# A nanobody against an I42 family protease inhibitor

The target is a protease inhibitor I42 family protein from Hyphomicrobiales.

Target sequence: MRALSACLLLAAAMLTAAGAKADAADQTLQLTVGQEAAIELEENPSTGYQWTIDARAGVNASILRITDRGFSRNADGKRLLGAPGIHRWSIAATSAGSASVTFVYRRSWEATPVRRHQVTVQAVAR

Starting nanobody, numbered sequentially rather than by an antibody scheme: DVQLVESGGGLVQPGGSLRLSCAASESTFSLFSMAWYRQGPGEQRELVAVINIFGSTNYADSVKGRFTISRDNAKNMVYLLMSNLRPEDTAVYYCNRRVGGPWGQGTQVTVSS

Computed backbone of the complex, before any changes:
Amino acid sequence: MRALSACLLLAAAMLTAAGAKADAADQTLQLTVGQEAAIELEENPSTGYQWTIDARAGVNASILRITDRGFSRNADGKRLLGAPGIHRWSIAATSAGSASVTFVYRRSWEATPVRRHQVTVQAVAR
Amino acid sequence: DVQLVESGGGLVQPGGSLRLSCAASESTFSLFSMAWYRQGPGEQRELVAVINIFGSTNYADSVKGRFTISRDNAKNMVYLLMSNLRPEDTAVYYCNRRVGGPWGQGTQVTVSS
């Protein structure tokens, strides 16, 4: 019990620290109001992980229009079960200003995400 | 928008070593699994090594124990350390996202005596 508990704590801490510290690079997008941009994130649904939007982490998100464009694999990925693909969204600002949205990579039955990706939009009037 | 520039290839004797580098344009590099591919004369491009977004690696059987893939997310770099090179390792080597994307020019590796 002592050895297993110490091993589990060390393994969990190492995995948690590595996962938490390996946050995805954030993006800043410079857009004109109404201009759409694509957001592409690698996803492997066979692992149970998926990208979702963390609604509570957004800043001024009411000025953003975000459309989920779905998941796809390229031709090679379609031939191999369990291969990763790309989840795509489109994003636009509906008014001038600065806003952000945060995506999280997690399993739907787990509370703690293993990755975060923040997208900041700086939008100017047309 | 992503550009990939491979370097570090060259002419090497059997049993020798090379380290290939892949420079990626910045922004979302760390969000994607990266891979090295190679294409020999008249052959299709084949997967050689993968490093996923968590740093876990996987290798083609033909290179296991001889090649090591690594990444530096802060510098947007991917590396392939090749040791104990054989003539059949002769190819143009490319890096790319595991999910695909535009290809770079590649870097030629030639293993001959």
């Amino acid at each position: 019990m002592r050895a297993l508990s110490a091993c589990l704590l060390l393994a969990a801490a190492m995995l948690t620290a590595a996962g938490a510290k390996a946050d995805a690079a954030d993006q800043t997008l410079q857009l004109t109001v109404g201009q759409e941009a694509a957001i592409e994130l690698e996803e492997n649904p066979s692992t149970g992980y998926q990208w979702t939007i963390d609604a509570r982490a957004g800043v001024n998100a009411s000025i953003l229009r975000i459309t989920d464009r779905g998941f796809s694999r390229n031709a090679d990925g379609k031939r191999l079960l369990g291969a990763p693909g790309i989840h795509r969204w489109s994003i636009a600002a509906t008014s001038a200003g600065s806003a952000s949205v945060t995506f999280v990579y997690r399993r739907s039955w787990e509370a703690t995400p293993v990755r975060r990706h923040q997208v900041t939009v700086q939008a100017v009037a047309r | 928008d992503v550009q990939l520039v491979e370097s570090g290839g060259g002419l090497v004797q059997p049993g020798g070593s090379l380290r290939l580098s892949c420079a990626a344009s910045e922004s979302t590099f760390s969000l994607f699994s990266m891979a090295w591919y190679r294409q020999g004369p008249g052959e299709q491009r084949e997967l050689v090594a993968v490093i996923n977004i968590f740093g876990s690696t996987n290798y083609a059987d033909s290179v296991k124990g001889r090649f090591t893939i690594s990444r530096d997310n802060a510098k947007n770099m991917v590396y392939l350390l090749m040791s104990n090179l054989r003539p059949e390792d002769t190819a143009v080597y490319y890096c790319n996202r595991r999910v695909g994307g535009p290809w770079g020019q590649g870097t030629q590796v030639t293993v001959s005596s």

All structures and binding outcomes here are computational predictions, and none has been measured.

## Contacts across the three CDR loops

The first mutant combines F54D and R98L in the binder, and the prediction is that the pair greatly weakens binding. In the starting design, F54 of CDR2 rests against target Y105 and V114, while R98 of CDR3 only grazes target L80 and P84. The mutant has no reliable docked arrangement, so its contacts cannot be read. A charged aspartate seems ill suited to the nonpolar surface beneath F54, but the two mutations cannot be judged separately.

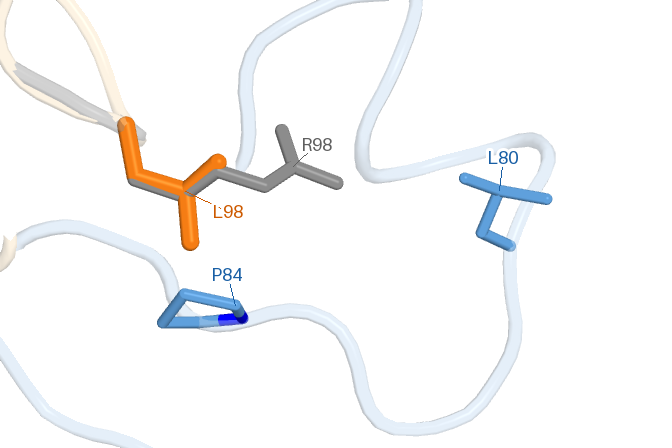
R98L near target L80 and P84, with the mutant laid onto the earlier pose; the old side chain is gray, the new one orange and the target's residues blue. These views use one predicted model apiece and draw its polar contacts as dashes; a bond that most other predictions lack is treated as absent in the text.

Carrying S33G and G100L, the binder is predicted to interact far more weakly than the running best, which is still the starting design. Binder S33 in CDR1 hydrogen-bonds to target E42, including through the backbone, and binder G100 in CDR3 lightly brushes target N74. The mutant cannot be placed with confidence. Losing the serine hydroxyl could be responsible, as could putting a bulky leucine where the loop had a flexible glycine.

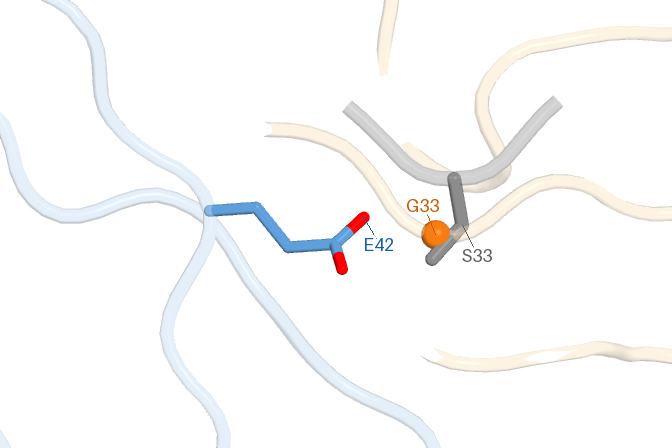
S33G beside target E42.

Modeling suggests that, upon F32D, the binder loses much of its affinity. The original CDR1 phenylalanine lies along target E40, L41 and E42, and with aspartate no convincing complex emerges. The mutation removes a broad nonpolar surface and brings a negative charge toward two glutamates, so both poorer packing and repulsion are plausible causes.

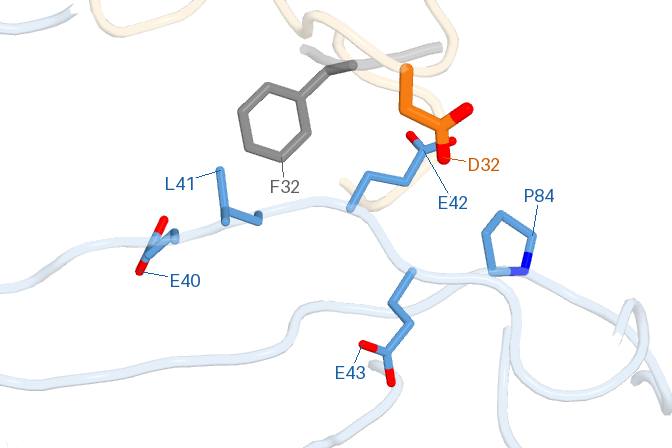
F32D, laid onto the earlier pose, with target E40, L41, E42, E43 and P84.

Introducing I53E and V99L is expected to lower binding sharply. Binder I53 in CDR2 leans on target Y105 and R115 and forms a backbone hydrogen bond with the latter. Binder V99 in CDR3 nestles among target E42, P84, G85 and I86, with a backbone hydrogen bond to N74. The mutant's position is left unresolved. A glutamate might in principle pair with R115, but nothing here supports that, and either mutation could account for the loss.

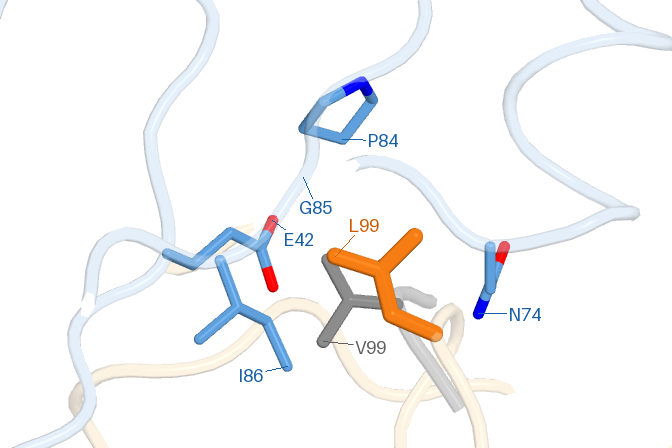
V99L among target E42, N74, P84, G85 and I86.

## CDR1 and the target strand from E40 to E42

The complex between the target and the F32L, S33Q mutant is predicted to be far less tight than that of the running best. These neighboring binder residues both meet target E42, F32 by packing and S33 by hydrogen bonding. Once the ring is replaced and the polar side chain lengthened, no dependable binding mode remains. Glutamine can form hydrogen bonds too, but perhaps not in the space that serine occupies. Its effect is not separated from that of the leucine.

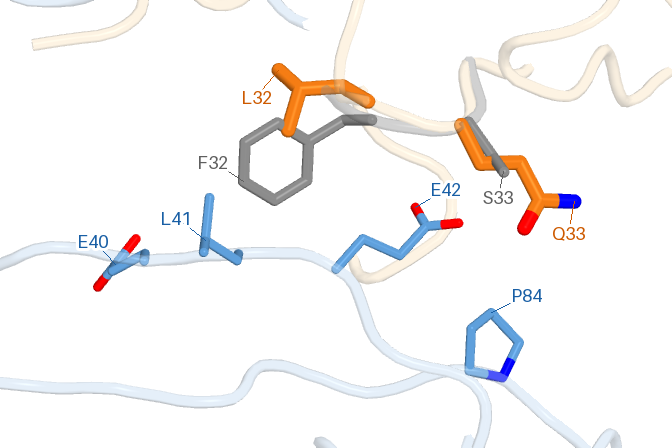
F32L and S33Q, laid onto the earlier pose, with target E40, L41, E42 and P84.

The prediction for F32I is that binding stays about the same. Where the phenylalanine covers target E40, L41 and E42, isoleucine only skims E42, and the binder settles in a shifted position. Binder T28 loses its contact with target Q27, and binder R97 its salt bridge to target E40. These losses do not explain the level outcome, though it suggests that an aromatic ring is not strictly required at 32. The mutation is not kept.

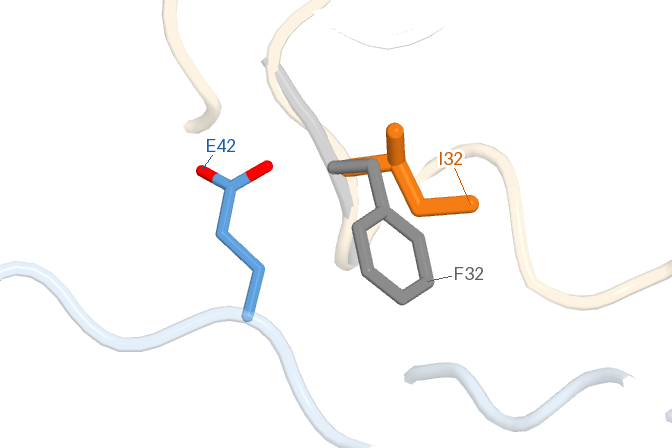
F32I near target E42, with the old binder laid onto the new pose.

Carrying L31A, the binder forms a predicted interaction that is weaker than that of the running best. The CDR1 leucine sits against target A24 and H117, whereas alanine makes only glancing contact with target A25 and E42. A methyl group is probably too short to fill the space beside the histidine, and L31 stays.

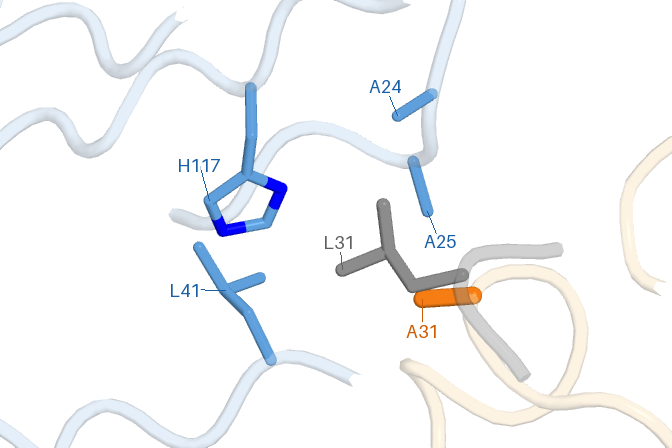
L31A with target A24, A25, L41 and H117.

Modeling suggests that, upon F32W, the binder gains affinity. Tryptophan keeps the phenylalanine's contacts with target E40, L41 and E42 and extends to target I86. The larger ring system likely buries more nonpolar surface without adding charge near the glutamates. The salt bridge from binder R97 to target E40 disappears, so that pairing appears dispensable. This mutant becomes the running best.

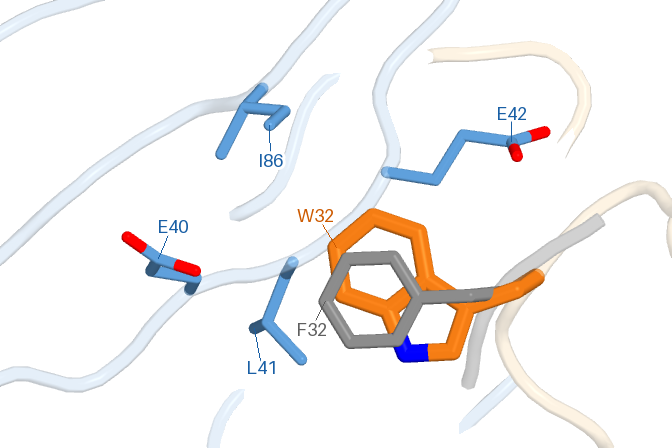
F32W against target E40, L41, E42 and I86.

## CDR3 near target N74, and the CDR2 surface

Introducing G100P into the running best is expected to lower binding greatly. Like the glycine, proline makes only slight contact with target N74, but the binder shifts. Its V99 loses both the backbone hydrogen bond to N74 and the contact with target P84, and a new contact between binder L47 and target L80 evidently does not compensate. Proline restricts the backbone, which may keep CDR3 from seating its valine properly.

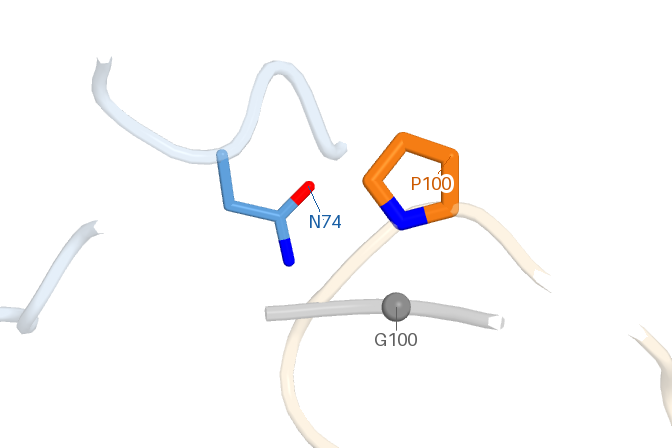
G100P near target N74, with the old binder laid onto the new pose.

The complex with the F54Q mutant is predicted to be much looser than that of the running best. Binder F54 here contacts target Y105, V114 and R115, and with glutamine the binder finds no well-defined placement. This single mutation tests what the earlier pair containing F54D could not. Even an uncharged polar side chain fares poorly, which suggests that the patch needs a hydrophobic partner.

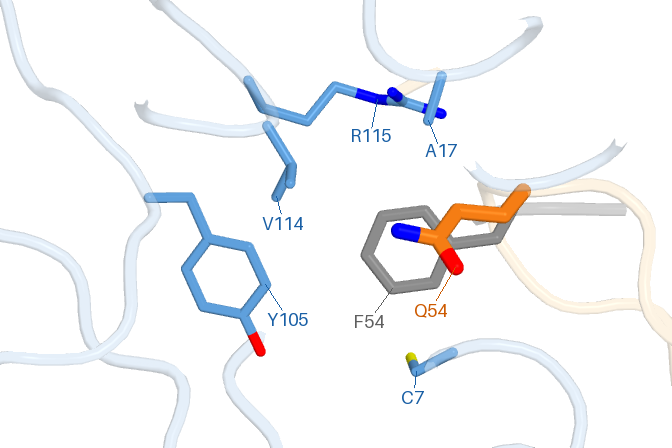
F54Q, laid onto the earlier pose, with target residues including Y105, V114 and R115.

The prediction is that G100N strongly weakens binding. Glycine's light touch on target N74 gives way to an asparagine with no persistent target contact, and the binder again moves. Binder R98 picks up a backbone hydrogen bond to N74, while binder V99 loses its own, along with its contacts to target P84 and G85. Two very different replacements thus displace the same valine. Glycine probably matters here for the loop shape it permits.

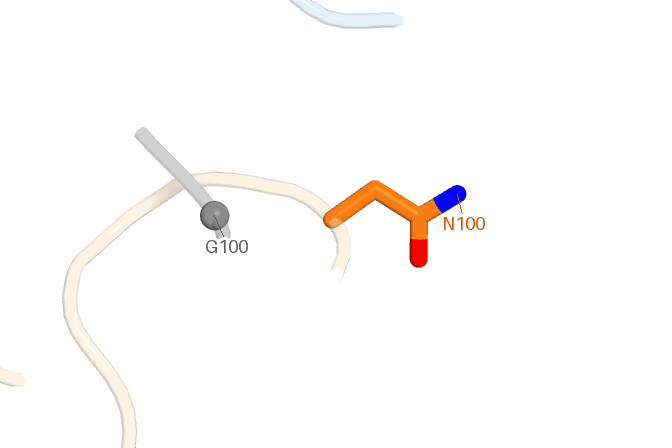
G100N, with the old binder laid onto the new pose and no target residue close enough to be drawn.

Carrying T57L, the binder forms a predicted interaction that roughly matches that of the running best. Neither threonine nor leucine at this CDR2 position stays in contact with the target. Binder R98 gains a contact with target A83, to no evident benefit. Added hydrophobicity seems to offer little where it has no surface to meet, and T57 is retained.

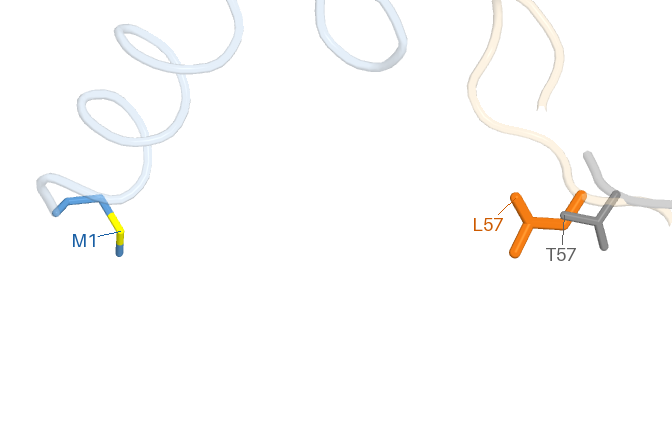
T57L, shown with target M1.

## Side chains facing target Y105, P84 and H117

Modeling suggests that, upon T28N and I53F together, the binder gains affinity. In CDR1, asparagine touches target Q27 more lightly than threonine does. In CDR2, isoleucine contacts target Y105, while phenylalanine reaches target E42, W51 and R115 as well and preserves the backbone hydrogen bond to R115. A ring lodged among aromatic neighbors is the more obvious explanation, although neither mutation is tested alone. Both are carried forward in the new running best.

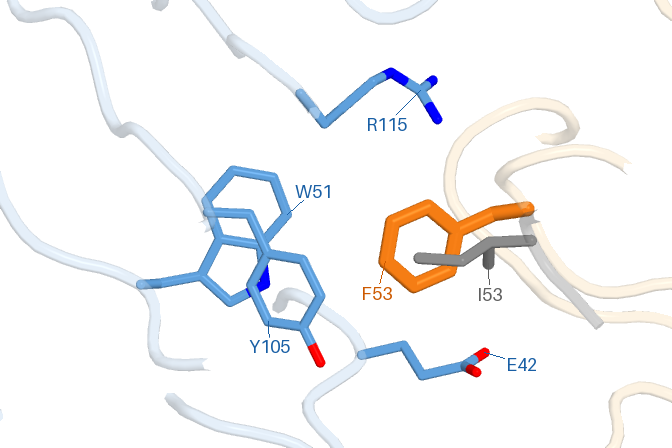
I53F among target E42, W51, Y105 and R115.

Introducing V99F is expected to cause a large drop in binding. The binder's valine fits against target E42, P84, G85 and I86 while its backbone bonds to target N74, but the phenylalanine mutant yields no trustworthy complex. This site may simply be too cramped for a ring. The earlier pair containing V99L is consistent with a size limit, without establishing one.

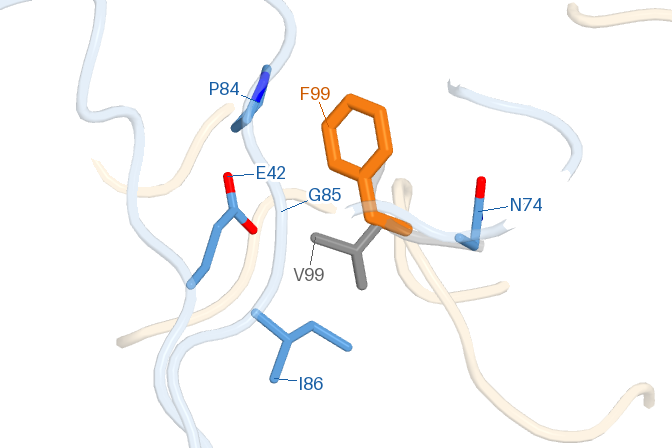
V99F with target E42, N74, P84, G85 and I86.

The complex between the target and the F54I mutant is predicted to be tighter than that of the running best. Isoleucine meets the same target residues as phenylalanine, Y105 and V114, so the contacts alone do not explain the gain. A compact, branched side chain may fit better beside the new ring at binder position 53. Taken with the polar replacements, this suggests that position 54 needs hydrophobicity more than aromaticity. The mutation joins the running best.

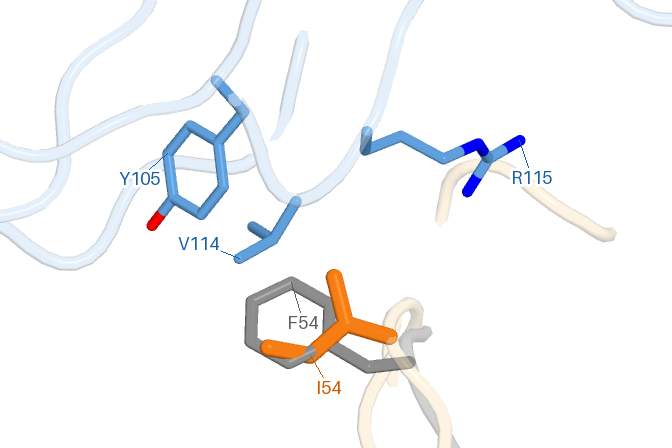
F54I with target Y105, V114 and R115.

The prediction is that F53V greatly weakens binding. Of the phenylalanine's contacts with target E42, W51, Y105 and R115, valine keeps only the last, and the backbone hydrogen bond to R115 is lost. Binder S30 also loses its backbone bond to R115, and binder I54 comes away from target V114. Valine is probably too small to fill the site, and the ring appears to steady its neighbors as well, so F53 stays.

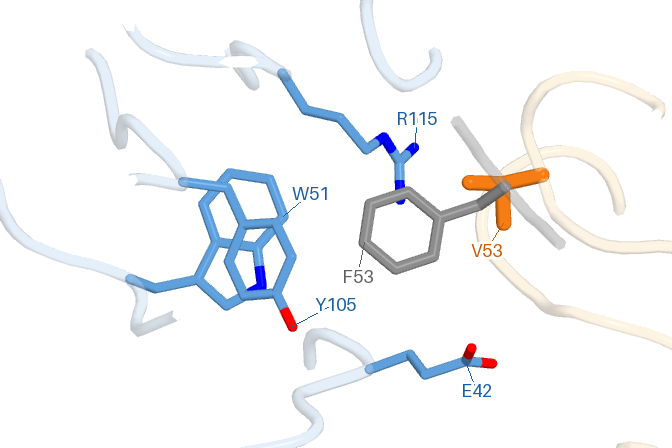
F53V with target E42, W51, Y105 and R115.

Carrying L31S, the binder is predicted to interact more weakly than the running best. Its leucine now lies against target L41 and H117, whereas serine only brushes target A25, E42, R115 and H117. Since alanine also falls short at this position, the likely common cause is lost nonpolar bulk, for which a hydroxyl is no substitute. The leucine is retained.

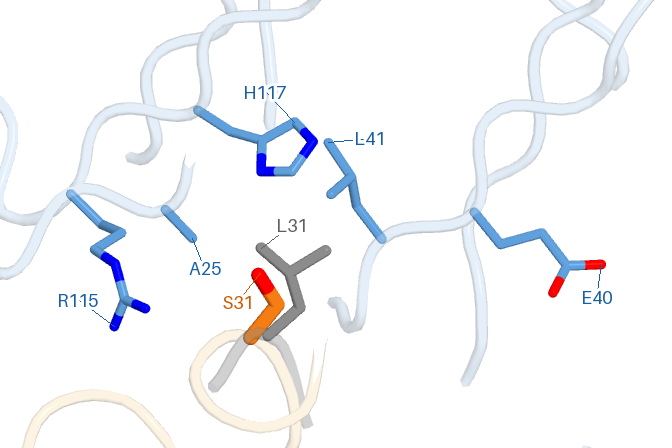
L31S with target A25, E40, L41, R115 and H117.

## The assembled interface

The best design overall carries T28N, F32W, I53F and F54I. It is predicted to bind far better than the starting nanobody, and its interface is modeled with confidence.

Final sequence: DVQLVESGGGLVQPGGSLRLSCAASESNFSLWSMAWYRQGPGEQRELVAVINFIGSTNYADSVKGRFTISRDNAKNMVYLLMSNLRPEDTAVYYCNRRVGGPWGQGTQVTVSS

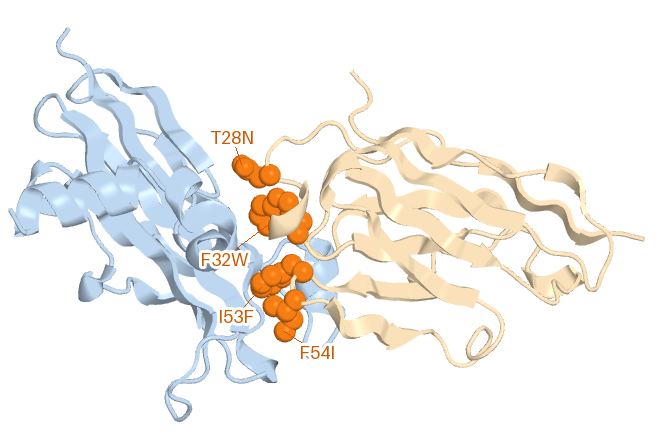
The whole final complex, with the target pale blue, the binder pale orange and the side chains that differ from the start shown as orange spheres.

The predictions favor hydrophobic side chains sized to each site. In CDR1, that means leucine at 31 against target L41 and H117, and tryptophan at 32 spanning target E40 to E42 and I86. In CDR2, it means phenylalanine at 53 beside target W51, Y105 and R115, and isoleucine at 54 on target Y105 and V114. In CDR3, it means a compact valine at 99 against target P84 to I86, followed by glycine at 100.

Hydrogen bonds accompany this packing: binder S30 and F53 to target R115, binder S33 to target E42, and binder V99 to target N74. Keeping serine at 33 is prudent, although it is only ever changed alongside another residue. Position 57 and the salt bridge from binder R97 appear to matter little.

The predictions disfavor aspartate at binder position 32, polar side chains at 54, small ones at 31 or 53, a ring at 99, and replacement of the glycine that follows it.